Tuning a nanobody against a bacterial deaminase

The target was 2-iminobutanoate/2-iminopropanoate deaminase from Atribacterota, possibly a single domain of it: MDSIQVVVAGPKNVPYSGALYAGDFIYVSGQVPLDESKQVVGEDIETQTTFVLEKIETLLAKAGANLNHIVKTTVFLTDMKNFSKMNEAYGKKFKDIYPCRSCIEVGQLPAPVLIEIEAIAYFPKK

The starting binder was a nanobody of 125 residues: QVQLVESGGGSVQAGGSLRLSCAASGRSISDDNLAWFRQAPGKERENVAVIFAIDGILYYAESVKGRFTISRDNAKNTVYLQMNSLKPEDTAVYYCAANPNRFNWSIKPEAFDYWGQGTQVTVSS

The two are predicted to dock like this:
Amino acid sequence: MDSIQVVVAGPKNVPYSGALYAGDFIYVSGQVPLDESKQVVGEDIETQTTFVLEKIETLLAKAGANLNHIVKTTVFLTDMKNFSKMNEAYGKKFKDIYPCRSCIEVGQLPAPVLIEIEAIAYFPKK
Amino acid sequence: QVQLVESGGGSVQAGGSLRLSCAASGRSISDDNLAWFRQAPGKERENVAVIFAIDGILYYAESVKGRFTISRDNAKNTVYLQMNSLKPEDTAVYYCAANPNRFNWSIKPEAFDYWGQGTQVTVSS
């Protein structure tokens, strides 16, 4: 029976993990463009997208993985008018194979931000 | 009756510091999203900083990041704005505001139900 390994614990006082390793996959909780001091990073979608993907990269690195191991993302936007600019910043972060993706507009995110991204990476231990 | 009263405004030379306080009465603001806005002559009122009730999430306008710090003291029912490295372009009337709906993440003025009367900050070169 495979065990679930915590790669990154969640913040205090919240009922979720930062990242989990289960089977051959790493599951990364949705990241928002907040820094360690809980400040919003960037006012435009390009800056926020870049920062979120860098946060995901940092979480994956704790398991020895990187952005190229991502096979699925879900992108949550507060305004679909940002889709093209989000795509531009997002695309710069992947070089070989783009992940599968869903992108949807939501009413609100749990911070005054434009974007949230969750990710699943394929990273077998063999 | 709910009142928000700002204090700590005044005149200071560029590079100086000021600390604004906003004392609330008539209700507890411990579960509110709290903000500072400012309005310079001939300009629209702009958000300066917000401290959210949930998780203490912070928002700062780009023009003040690294120089201003918003904080709250729930025991004193007070919100603060520490303003460092002040510039002449920071000259404005500063208003504190409260949004009683802590699940409303908007930083626009329309989201805030309670407002102070404002305090003048003047930064001379």
């Amino acid at each position: 029976m495979d065990s679930i390994q915590v790669v990154v614990a969640g913040p205090k006082n919240v009922p979720y993990s930062g990242a989990l390793y289960a089977g051959d996959f790493i599951y990364v909780s949705g990241q928002v463009p907040l820094d360690e001091s809980k400040q919003v990073v960037g006012e435009d979608i390009e800056t926020q997208t870049t920062f979120v993907l860098e946060k995901i990269e940092t979480l994956l690195a704790k398991a020895g993985a990187n952005l190229n191991h991502i096979v699925k993302t879900t992108v949550f936007l507060t305004d679909m008018k940002n889709f093209s600019k989000m795509n531009e910043a997002y695309g710069k972060k992947f070089k070989d194979i783009y992940p599968c993706r869903s992108c949807i507009e939501v009413g609100q995110l749990p911070a005054p931000v434009l974007i949230e991204i969750e990710a699943i990476a394929y990273f077998p231990k063999k | 009756q709910v009142q928000l009263v700002e204090s700590g405004g005044g005149s200071v030379q560029a590079g100086g510091s000021l600390r604004l306080s906003c004392a609330a009465s008539g209700r507890s603001i411990s579960d509110d999203n709290l903000a500072w806005f400012r309005q310079a002559p001939g300009k629209e009122r702009e958000n300066v900083a917000v401290i959210f009730a949930i998780d203490g999430i912070l928002y700062y306008a780009e023009s003040v990041k690294g120089r201003f710090t918003i904080s709250r003291d729930n025991a004193k029912n007070t919100v603060y704005l520490q303003m460092n490295s002040l510039k002449p372009e920071d000259t404005a009337v500063y208003y504190c505001a409260a949004n009683p709906n802590r699940f409303n993440w908007s930083i626009k003025p329309e989201a805030f139900d309670y407002w102070g009367q404002g305090t003048q900050v003047t930064v001379s070169s």

The site lay in two loop regions of the target. One supplied L34 and the stretch from S37 to E43, and the other ran from Q108 to P112. Residues are numbered sequentially along each chain, not by an antibody scheme. Every structure here was computed, and every change in binding came from a model's assessment of those structures, not from measurement.

At the start, the binder's CDR2 lay along the first region, where its L58 made backbone hydrogen bonds with target K38 and V40. Nearby framework residues reached target Q39, V40 and E43. Binder F52 and I57 in CDR2 and W105 in CDR3 rested against the second region. Each step was built on the best design so far, the current lead, and compared with it.

The first step, D55G+W105F, was predicted to be strongly beneficial. In CDR2, binder position 55 kept its backbone hydrogen bond to target K38, which needed no side chain. In CDR3, tryptophan had packed on target Q108, P110, A111 and P112. The smaller phenylalanine let go of P112 but added a backbone hydrogen bond to Q108, while binder I107 settled onto P112. CDR3 may have seated better, though this step could not divide the credit. Both mutations were carried into the current lead.

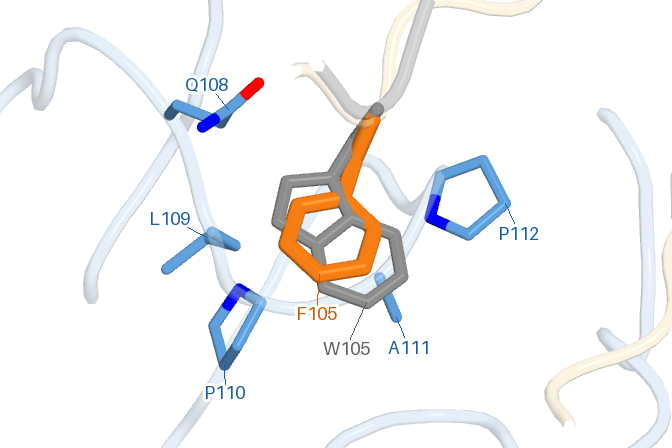
W105F beside target Q108 to P112, with the old side chain in gray, the new one in orange and the target's residues in blue. These views use one predicted model apiece and draw its polar contacts as dashes; the description keeps to bonds found in a majority of the models.

Next came G56D in CDR2, predicted to be severely damaging. The glycine had only grazed target K38, and with aspartate the model could no longer place the binder confidently. An acid near a lysine might look attractive, but glycine allows backbone angles that other residues resist, and this turn may have needed them.

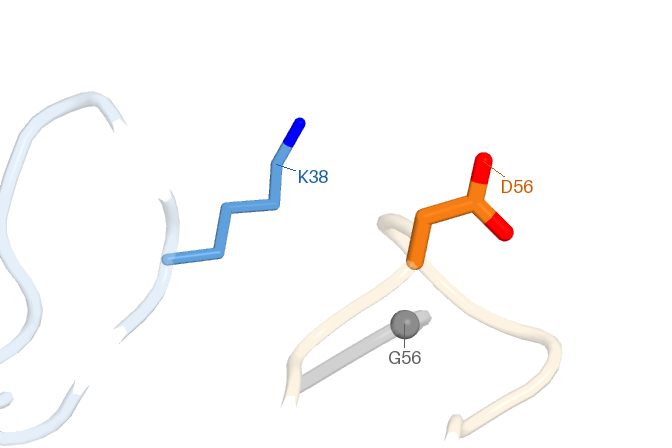
G56D next to target K38.

L58E+Y59Q, also in CDR2, was predicted to be highly deleterious. Binder L58 had packed on target Q39 alongside its backbone pairing, and Y59 had hydrogen-bonded to target E43. The variant had no reliable binding arrangement. Losing both the aliphatic and the aromatic surface was a plausible cause, but neither mutation could be blamed alone.

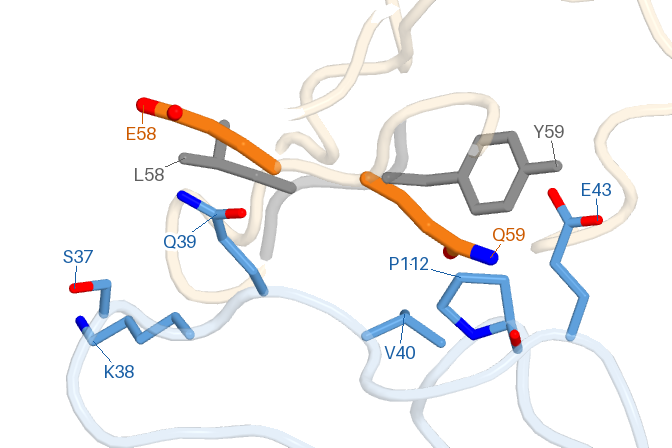
L58E+Y59Q laid onto the earlier design's pose, with target S37 to V40, E43 and P112.

The reversal F105W was predicted to be very damaging. Phenylalanine had covered target Q108, P110 and A111 and bonded to Q108 through its backbone, whereas tryptophan left the complex uncertain. This isolated position 105: with G55 present, the smaller ring was preferred. Tryptophan had been accommodated in the starting design, so simple lack of room was an incomplete explanation.

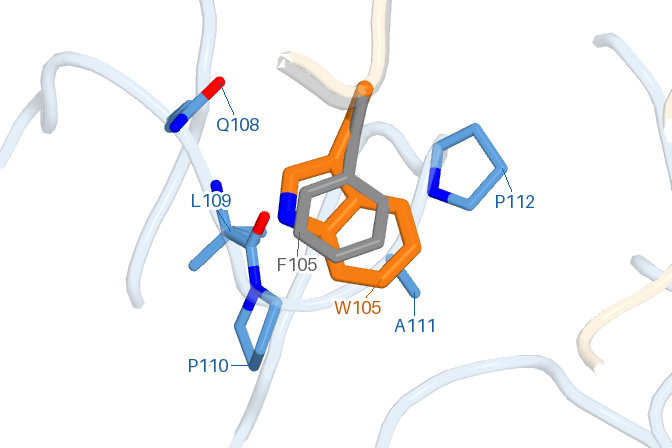
F105W beside target Q108 to P112.

For L58F, the prediction was strongly deleterious. The backbone hydrogen bonds with target K38 and V40 survived, but the packing on Q39 disappeared. A flat, rigid ring apparently could not lie against the glutamine as leucine had. Being hydrophobic was evidently not enough.

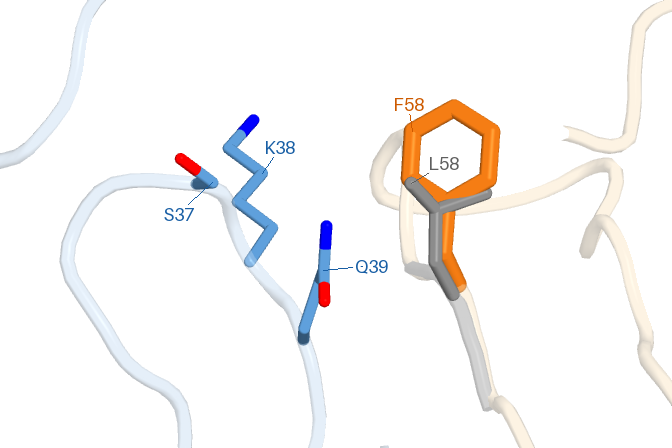
L58F beside target S37, K38 and Q39.

I57V removed a single carbon from CDR2 and was predicted to be highly damaging. Isoleucine had bridged the target's two regions by touching L34, A111 and P112. Valine kept L34 and A111 but fell short of P112, suggesting that the full length of isoleucine was needed to fill this nonpolar patch.

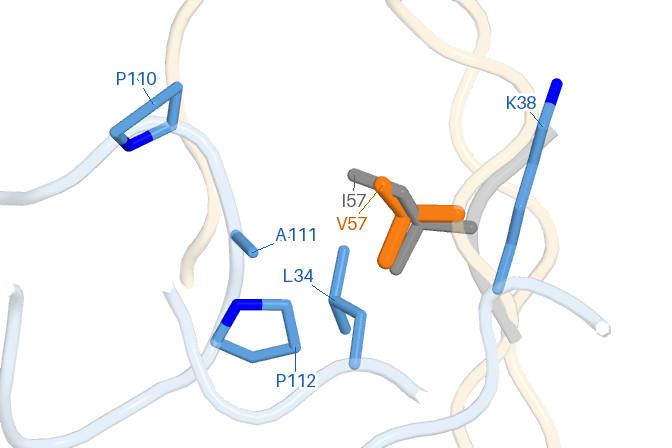
I57V among target L34, K38, P110, A111 and P112.

Back in CDR3, F105D was predicted to be severely deleterious. The phenyl ring had lain across target Q108, P110 and A111, and with aspartate no trustworthy complex emerged. A short, charged side chain would cover little of that proline and alanine surface, and would be costly to bury there.

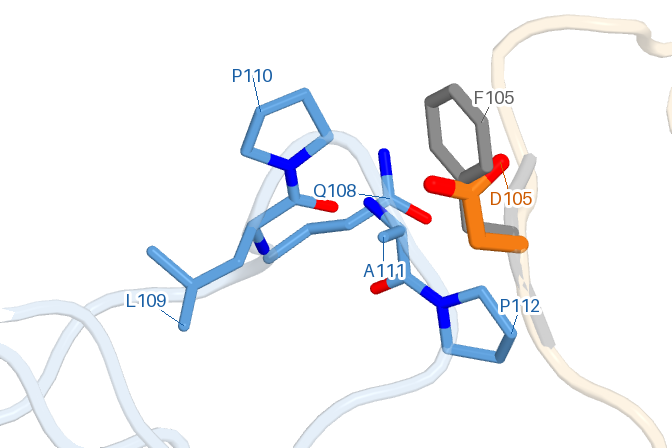
F105D laid onto the earlier design's pose, beside target Q108 to P112.

The pair F52V+F103G was predicted to be very damaging. Binder F52 in CDR2 had packed on target P112, and F103 in CDR3 had made a backbone hydrogen bond to target Q108. Without the two rings, the binder's placement became uncertain. Valine may have covered the proline poorly, or glycine may have loosened CDR3; the step did not distinguish these.

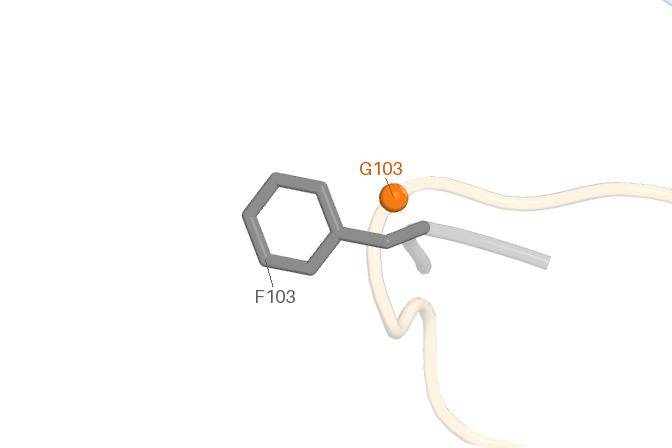
F103G laid onto the earlier design's pose, with no target residue close enough to be drawn.

With I57W, the change was predicted to be strongly deleterious. Isoleucine's contacts with target L34, A111 and P112 gave way to a complex the model could not settle. The indole was probably too bulky for the space between the loops. Taken with valine, this pointed to a narrow size window at position 57.

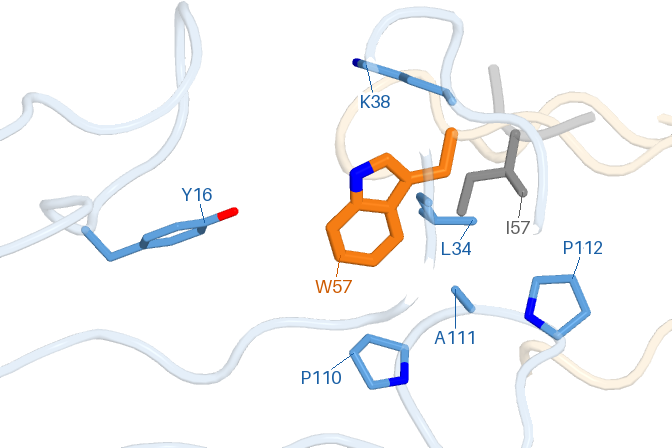
I57W among target Y16, L34, K38, P110, A111 and P112.

G56P was predicted to be highly damaging. Proline brushed target K38 just as glycine had, so the contacts did not explain the result. Since aspartate had also fared badly, a need for glycine's backbone freedom in CDR2 was the likeliest reading.

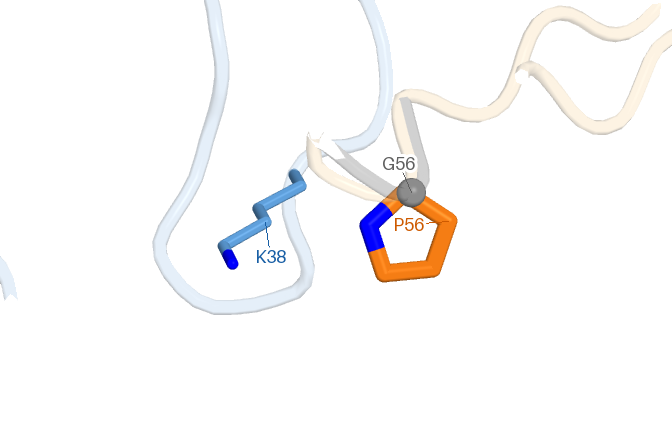
G56P next to target K38.

Y59E was predicted to be severely deleterious. Tyrosine had donated a hydrogen bond to target E43, and with glutamate there was no dependable binding mode. Glutamate could not normally act as that donor, and would bring like charges together. The earlier variant with glutamine here had also lost its footing, consistent with a need for tyrosine's reach and ring, although it carried L58E too.

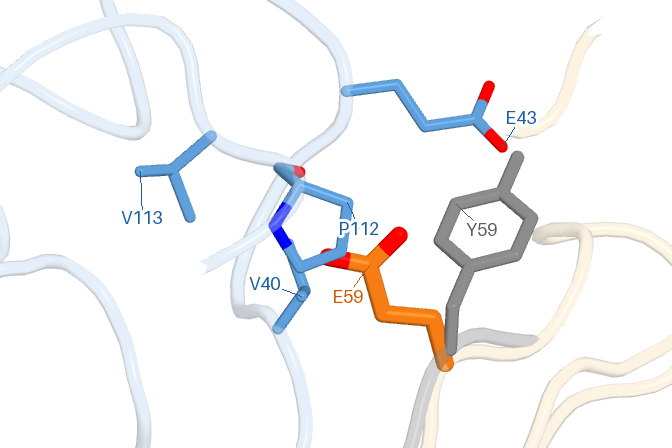
Y59E laid onto the earlier design's pose, with target V40, E43, P112 and V113.

In CDR3, N104D+F105W was predicted to be very damaging. Binder N104 had only skimmed target Q108, while F105 had packed on Q108, P110 and A111. The variant could not be positioned with confidence. F105W had done the same alone, so all that could be said of aspartate was that it offered no rescue.

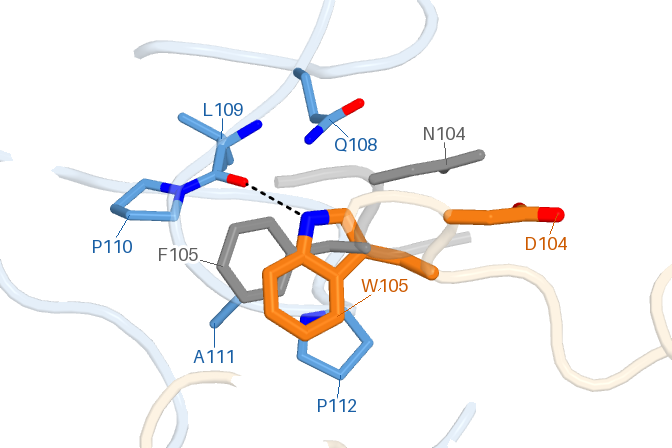
N104D+F105W beside target Q108 to P112.

G55N+I107H altered both CDR2 and CDR3, and was predicted to be highly deleterious. Binder G55 had made a backbone hydrogen bond to target K38, and I107 had rested on target P112. No credible interface remained. Asparagine may have constrained the turn, or the more polar histidine may have suited the proline poorly, but neither was tested alone.

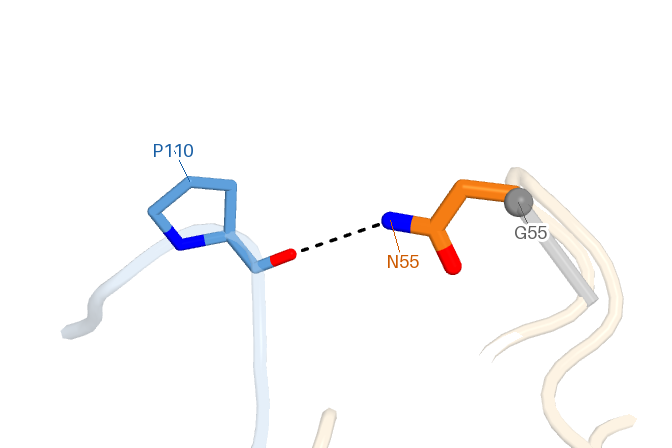
G55N with target P110.

The prediction for I57V+I107V was strongly damaging. Binder V57 again held target L34 and A111 and missed P112, while V107 kept its contact with P112. Binder Y59 gained packing on that proline, and F105 stopped packing on target Q108. Because I57V had been costly by itself, this step revealed little about valine at 107.

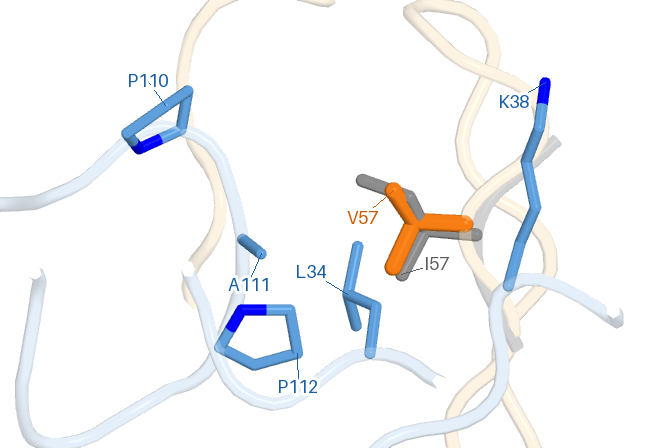
I57V among target L34, K38, P110, A111 and P112.

L58I+I107N was predicted to be deleterious, though more moderately. Isoleucine at 58 kept the backbone bond with target K38 but lost the one with V40, along with the packing on Q39. Asparagine at 107 barely reached target P112, where isoleucine had packed, and binder Y59 picked up contact there. Branching close to the backbone may have disturbed the pairing at 58, but either mutation could have contributed.

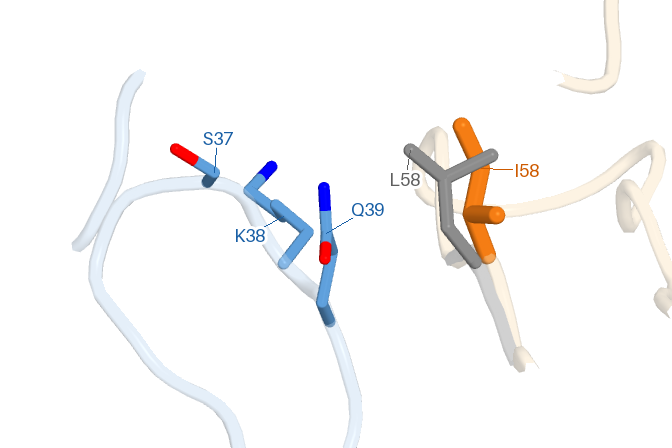
L58I beside target S37, K38 and Q39.

F52H in CDR2 was predicted to be severely damaging. Phenylalanine had packed on target P112, and histidine left the binding geometry unresolved. Proline rings pack well against aromatic faces, and a smaller, more polar ring probably made a poorer partner. The earlier variant containing F52V fitted the same preference for a broad nonpolar face.

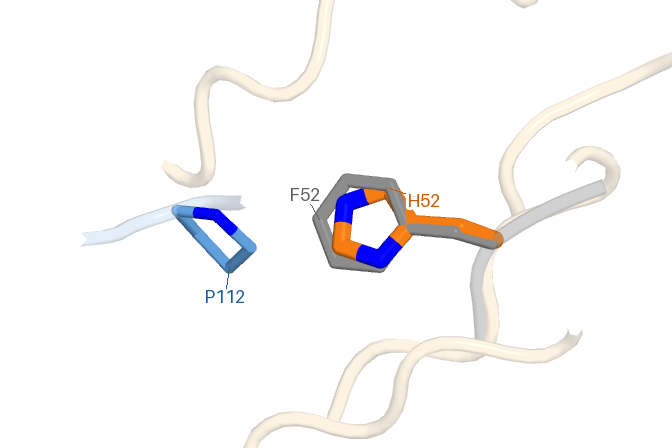
F52H laid onto the earlier design's pose, beside target P112.

N104L in CDR3 was predicted to be advantageous, a clear gain though smaller than that of the first step. Leucine, like asparagine, made only glancing contact with target Q108, so the contacts offered no explanation. An effect on the shape of CDR3 was possible but unproven. The mutation was kept in the current lead.

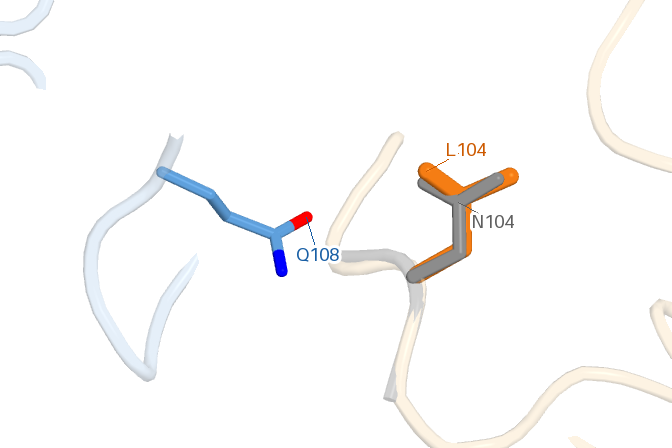
N104L next to target Q108.

The best design overall thus carried D55G+N104L+W105F. It had a confidently modelled interface and was predicted to bind far better than the starting nanobody. Its sequence was: QVQLVESGGGSVQAGGSLRLSCAASGRSISDDNLAWFRQAPGKERENVAVIFAIGGILYYAESVKGRFTISRDNAKNTVYLQMNSLKPEDTAVYYCAANPNRFLFSIKPEAFDYWGQGTQVTVSS

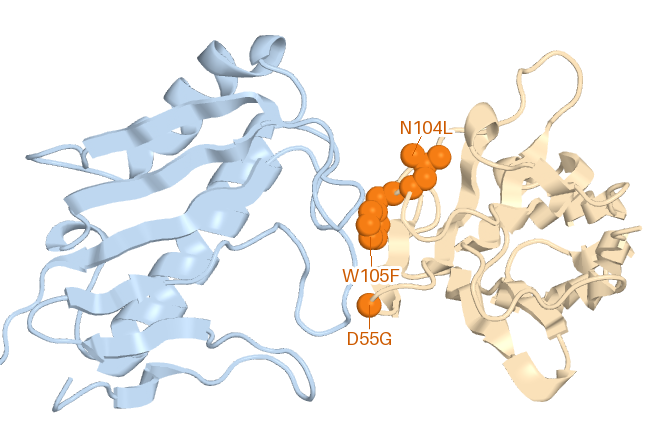
The whole final complex, with the target in pale blue, the binder in pale orange and the side chains that differ from the start as orange spheres.

Against this target, the predictions favored a binder that paired with one loop through its backbone and covered the other with closely fitted nonpolar side chains. On the first, binder L58 bonded to target K38 and V40 and packed on Q39, while Y59 packed on V40 and bonded to E43. Framework Y60, E62 and K65 also made contact, but were never varied. Glycine was favored at 56, and the backbone of G55 bonded to target K38, although that glycine's own contribution was never isolated.

On the second loop, the predictions favored phenylalanine at binder 52 against target P112, isoleucine at 57 bridging L34, A111 and P112, and phenylalanine at 105 across Q108, P110 and A111. Leucine was preferred to asparagine at 104. The backbone of binder F103 bonded to target Q108 and I107 packed on P112, but both were changed only in pairs. The things to avoid, in these predictions, were acids at 56, 59 and 105, proline at 56, histidine at 52, a smaller or much larger residue at 57, and bulkier aromatic replacements at 58 and 105.